A binder for this site on the bacteriocin immunity protein from Periweissella cryptocerci faced a mixed chemical problem. The surface combined aromatic rings, which generally prefer nonpolar cover, with amides, charged groups and exposed backbone, which need polar partners once water is displaced. All structures here were computed, and every verdict on binding is a prediction from a modeled interface, not a measurement.

Target sequence: MVITHSSGCYVSDRRSRQPVSIERWLISMHNEKRIALGKNSEELVDVLYNSIDMTNNTKLTELKAVLLKVFKHLQAGEAPEGLLNKLVNYINFNAYTEGYYFTDEQQQIIRELTDIGNRAGVNSRYRSNYGDVSQF

Starting binder sequence: QSYEEAQQRAFNQFLLKVNEARNKAAREGDEKEAKKKAKREIEKLPPEFKEQATKLYKKFESQQ

The 64-residue minibinder laid its first helix along the site, with its third helix reaching the target's Y96. Below, residues numbered up to 64 belong to the binder, and those from 85 upward belong to the target. Each design was compared with the reference, meaning the best design up to that point.

The first design, Y57V, ranked higher than the start. Y57, in the third helix, had made a backbone hydrogen bond to Y96, whereas valine only grazed that residue. Elsewhere, E4 gained a salt bridge with R127 and Q8 a hydrogen bond to the S128 backbone, so the smaller side chain may have let the binder settle differently. This became the reference.

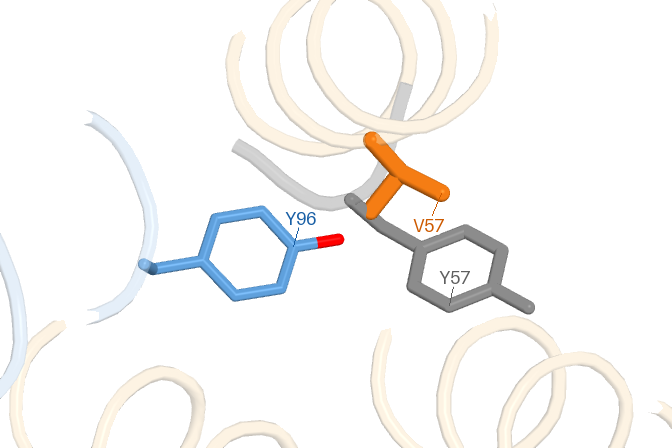
Y57V beside the target's Y96, with the old side chain in gray, the new one in orange and target residues in blue. In every panel, a dashed line is a polar contact in that particular model; some don't hold up in repeat predictions, and the text doesn't count them.

N12Q, L16Q and E20K, all in the first helix, were together predicted to be harmless. Q12 still lay against N89 but lacked the asparagine's hydrogen bonds to N89 and Y130. Q16 only brushed N92, where leucine had packed, and K20 gave up the salt bridge with R111. These losses did not explain the unchanged ranking, and the reference stayed.

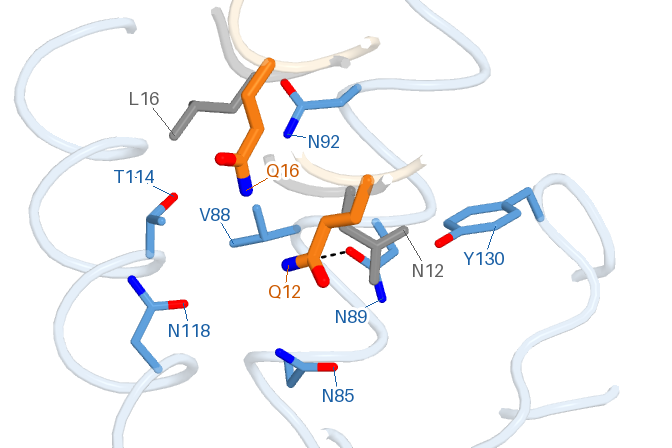
N12Q and L16Q among target residues including N89, N92, T114 and Y130.

R9Q alone also ranked about level and was not adopted. The arginine had only skimmed N118, A120 and G121, and glutamine skimmed N118, suggesting that the positive charge contributed little.

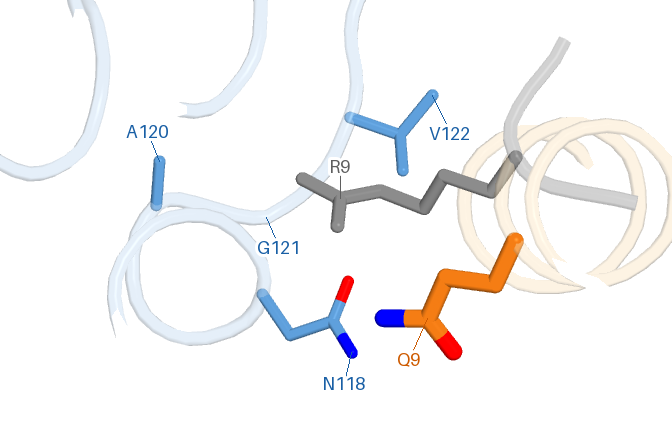
R9Q near the target's N118, A120, G121 and V122.

Combining R9Q with R22A and N23S was predicted to be helpful. A22 still packed against Y96 and Y101, though without the arginine's hydrogen bonds to the A95 and Y100 backbone. S23 preserved the asparagine's bonds to Q107 and the F102 backbone, and R27 gained a bond to that backbone too. Shorter side chains may have let the helix approach this loop more closely, but the effects at 22 and 23 could not be separated. All three mutations were carried forward.

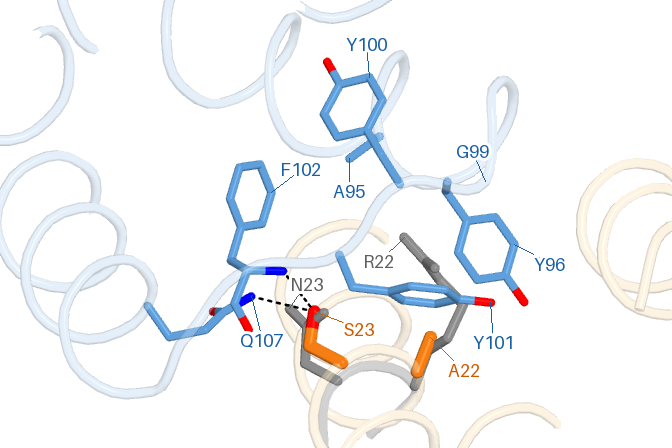
R22A and N23S with the target's A95, Y96, Y100, Y101, F102 and Q107.

L56V ranked far lower. L56, in the third helix, had rested against Y96, and the mutant yielded no reliable bound arrangement. Valine's shorter reach may have weakened that packing in this background.

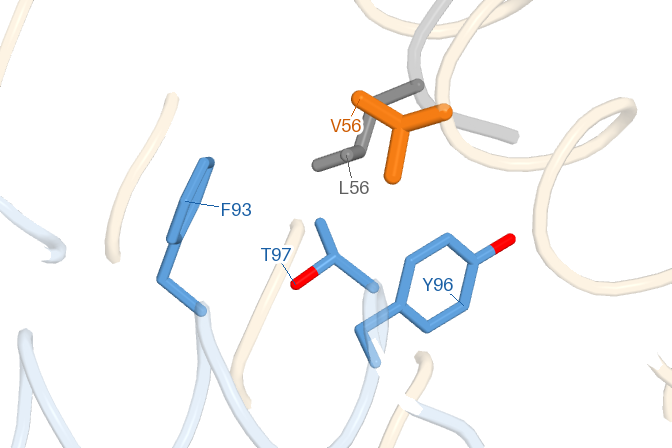
L56V facing the target's F93, Y96 and T97.

Q8T, N12L and Q63H were predicted to be very harmful, leaving the binder's placement uncertain. Q8 had packed on Y126 and hydrogen-bonded to Y130, N12 had bonded to N89 and Y130, and Q63 had been marginal. Threonine is shorter than glutamine and leucine's side chain cannot hydrogen-bond, so disruption of this polar cluster was plausible, though the earlier N12Q design had tolerated losing the bonds at 12.

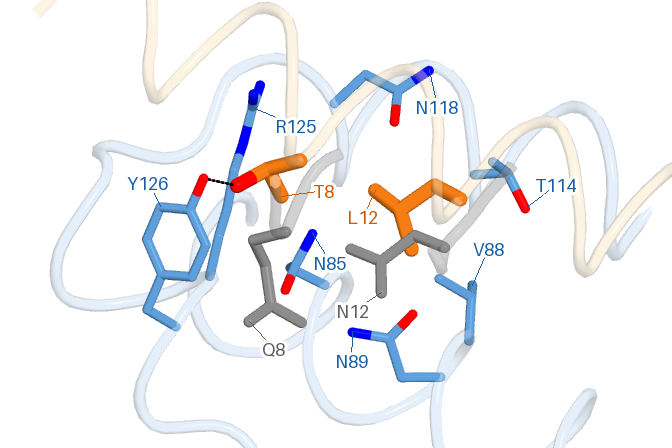
Q8T and N12L near target residues including N85, N89, N118 and Y126.

Pairing Q8T with F11D ranked far lower as well, with no dependable model of the complex. F11 had lain against the ring of Y130, which Q8 also contacted. Aspartate offers a charge in place of an aromatic surface, probably a poor exchange there, but either mutation could have been responsible.

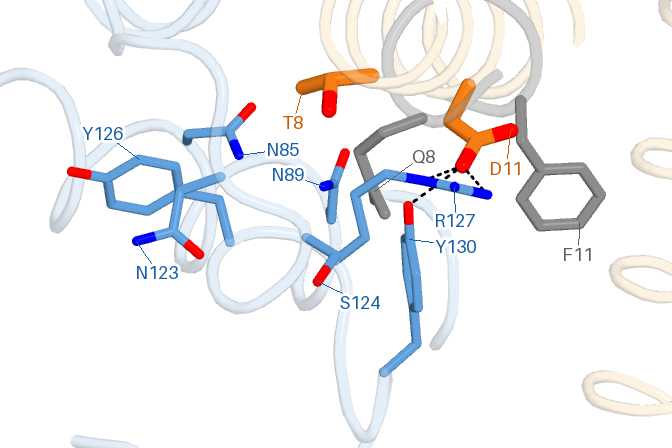
Q8T and F11D with target residues including N85, Y126, R127 and Y130.

The design carrying L15I, V18D and Q64M fell far lower in the ranking and could not be placed with confidence. L15 had packed against F93 and Y130, V18 against Y96, and the terminal Q64 had hydrogen-bonded to Y101. Burying aspartate against an aromatic ring seemed the likeliest cost, although isoleucine's different branching and methionine's lack of a donor could also have mattered.

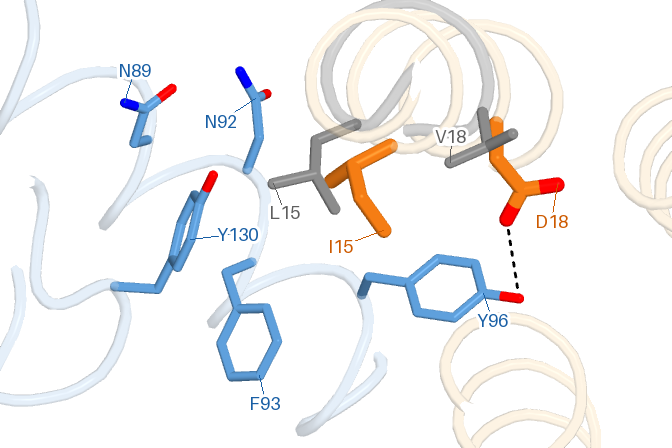
L15I and V18D beside the target's N92, F93, Y96 and Y130.

For E5L, F11D and E20L, the prediction was again very harmful, with no trustworthy docked structure. E5 had touched V122, F11 had covered Y130, and E20 had paired with R111, a salt bridge leucine cannot form. Since an earlier design had tolerated losing that bridge, suspicion fell more on F11D, without isolating it.

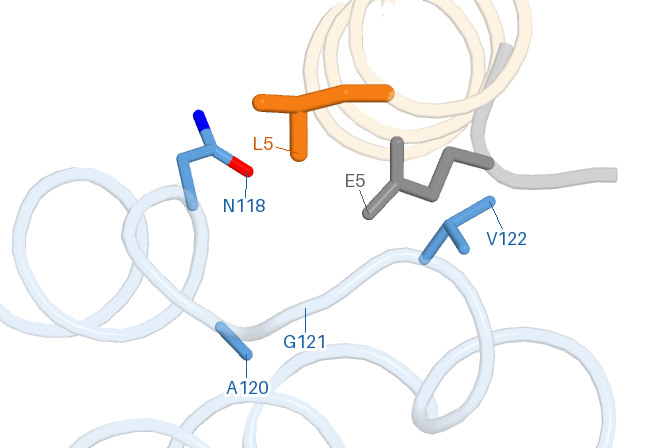
E5L near the target's N118, A120, G121 and V122.

E4R, Q7N and Q64E ranked lower. E4, near the binder's N-terminus, had touched S124, while arginine there brought a positive charge close to R127 and probably repelled it. Position 7 made no lasting contact either way, and E64 lost the glutamine's hydrogen bond to Y101. A22 and V57 also lost their packing on Y96.

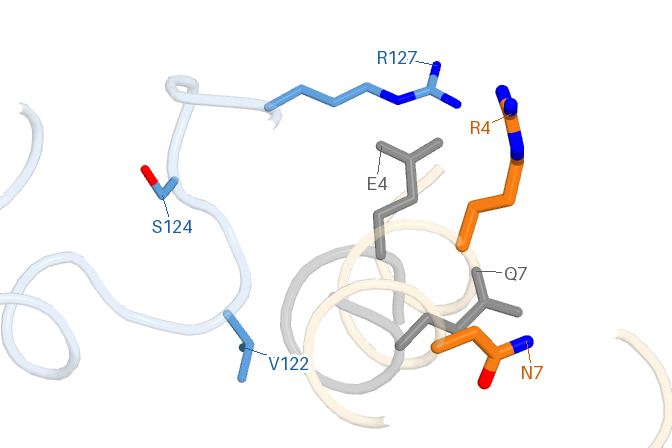
E4R and Q7N with the target's V122, S124 and R127.

L56S on its own was predicted to be very harmful, and no convincing complex emerged. Small, polar serine presumably could not replace the nonpolar surface that leucine had presented to Y96.

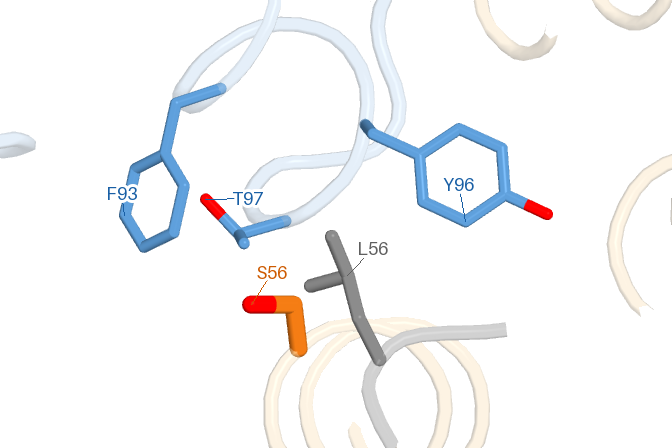
L56S opposite the target's F93, Y96 and T97.

Another single mutation, R27A, ranked far lower, with the binding arrangement unresolved. From the far end of the first helix, R27 had hydrogen-bonded to the F102 backbone and formed a salt bridge with D104. Alanine can do neither, suggesting that the arginine anchored this end of the interface.

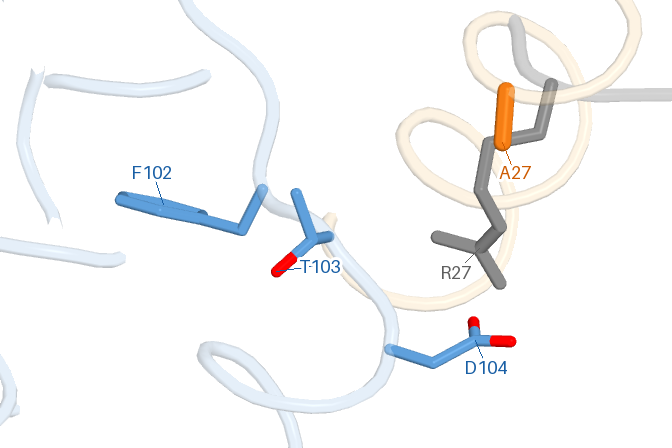
R27A next to the target's F102, T103 and D104.

Q13D was predicted to be helpful and joined the reference. This first-helix glutamine had hardly reached N118, and aspartate made no persistent target contact. Packing of Q8 on Y126 and of A22 on Y96 was lost, so the contacts did not account for the gain.

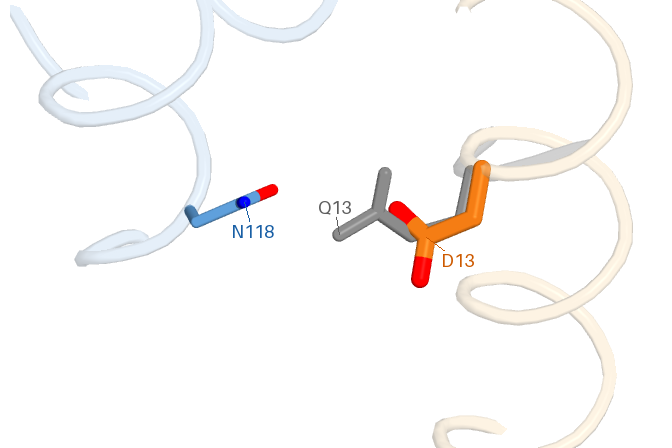
Q13D near the target's N118.

With K32E and L56V, the design ranked far lower and lacked a credible bound model. K32, in the second helix, had no regular target contact, whereas L56 had packed on Y96. Valine at 56 was the likelier cause, given its earlier result alone.

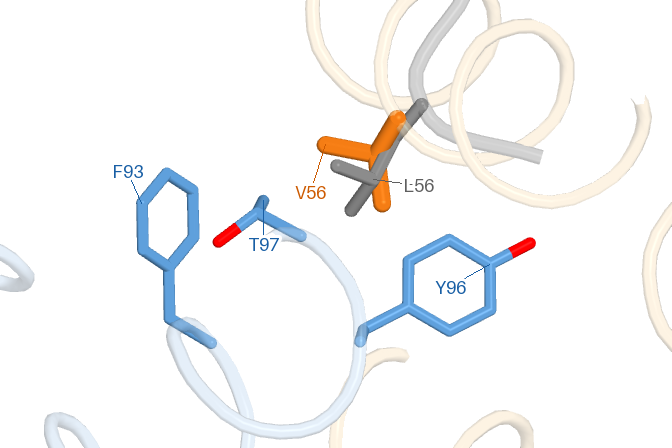
L56V with the target's F93, Y96 and T97.

A26H with E31M ranked higher. Histidine kept the alanine's packing against Y101 and offered a ring to do it with. At 31, in the second helix, glutamate had made no stable contact, but methionine reached Y101 too. Fuller cover of that tyrosine was a reasonable explanation for the pair's gain, and both were kept.

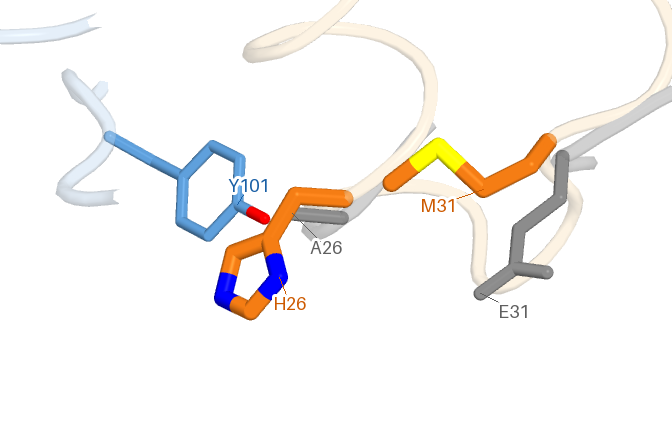
A26H and E31M around the target's Y101.

V18E and S23P were predicted to be very harmful, and the binder found no well-defined position. V18 had packed on Y96, while S23 had touched F102 and hydrogen-bonded to its backbone. Glutamate put a charge at a nonpolar contact, and proline removed the hydroxyl and tends to distort helices, so either could have done the damage.

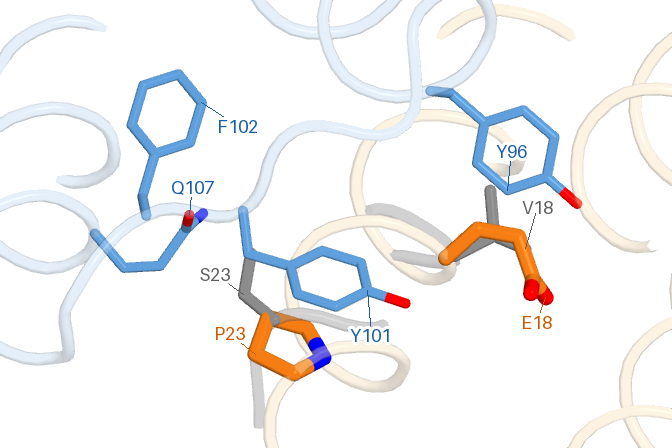
V18E and S23P beside the target's Y96, Y101, F102 and Q107.

E4T together with L56H ranked far lower. Threonine lost the hydrogen bond and packing that E4 had by then made with Y126. H56 still touched F93 and Y96, as leucine had, though a more polar ring may have suited them less well. Contacts from Q8 to Y130 and from V57 to Y96 also dropped away.

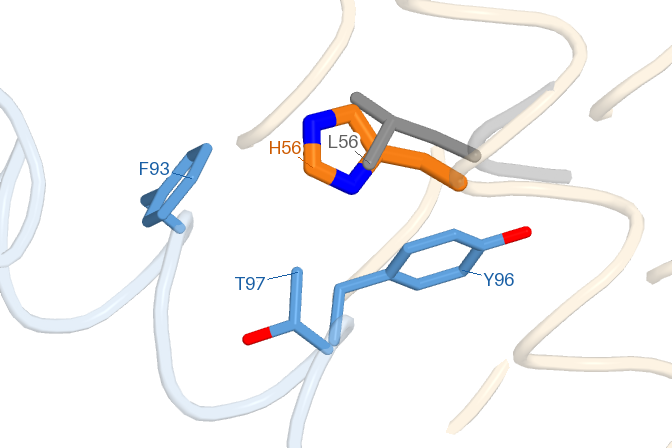
L56H against the target's F93, Y96 and T97.

E5P, L56V and S62A ranked higher and became the reference. P5 kept the contact with V122 but not Y126, and proline is generally tolerated at the start of a helix. V56 packed against F93 and Y96, while position 62 stayed clear of the target. N12 gained a hydrogen bond to N89, and K59 and Q63 reached T97 and E98, hinting that the third helix had shifted. Valine's earlier failures were therefore probably dependent on context, though which accompanying or intervening mutation accommodated it was unclear.

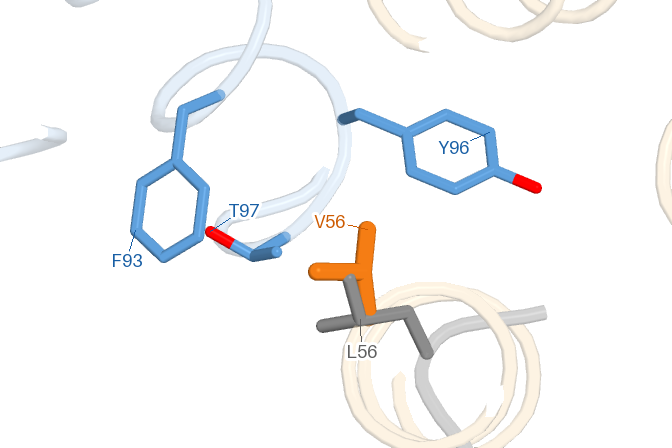
L56V alongside the target's F93, Y96 and T97.

L15K, R27E and V56I were predicted to be very harmful, giving no reliable complex. Lysine introduced a charge where L15 had packed on F93 and Y130. Glutamate reversed the charge that R27 had paired with D104, and isoleucine added bulk against F93 and Y96. The first two looked most costly, but none was tested alone.

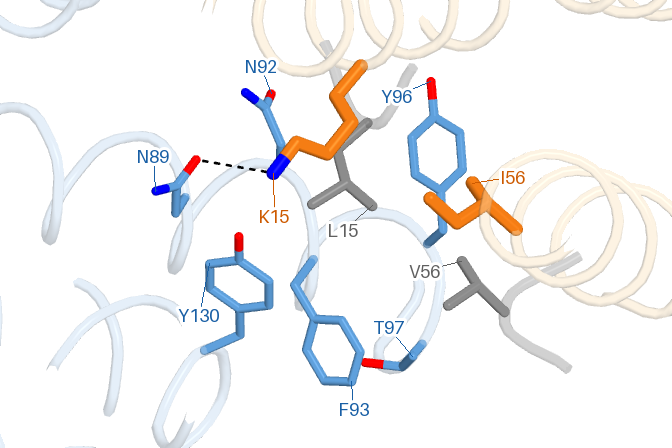
L15K and V56I among target residues including F93, Y96, T97 and Y130.

The best design overall carried E5P, R9Q, Q13D, R22A, N23S, A26H, E31M, L56V, Y57V and S62A. It ranked far higher than the start, with a confidently predicted interface.

Final binder sequence: QSYEPAQQQAFNDFLLKVNEAASKAHREGDMKEAKKKAKREIEKLPPEFKEQATKVVKKFEAQQ

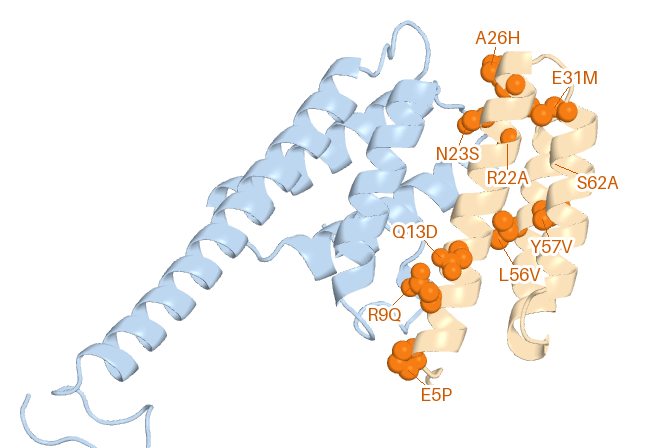
The whole final complex, with the target in pale blue, the binder in pale orange and side chains that differ from the start as orange spheres.

For this target, the predictions favored nonpolar cover of F93, Y96 and Y130, supplied by the binder's F11, L15, V18, F60 and an aliphatic residue at 56, where valine worked in only one background. They also favored small residues at 22, 23 and 57, with histidine at 26 and methionine at 31 against Y101. Among polar contacts, R27 facing D104 and the F102 backbone had the clearest support. Q8 and N12 supplied hydrogen bonds around N89 and Y130, and N19 bonded to N92, while E20's salt bridge with R111 appeared more dispensable.

The predictions disfavored removing R27 and putting serine at 56. With less certainty, because the mutations came in groups, they argued against charges at 11, 15 and 18, threonine at 8, histidine at 56, proline at 23 and a positive side chain at 4 near the target's R127.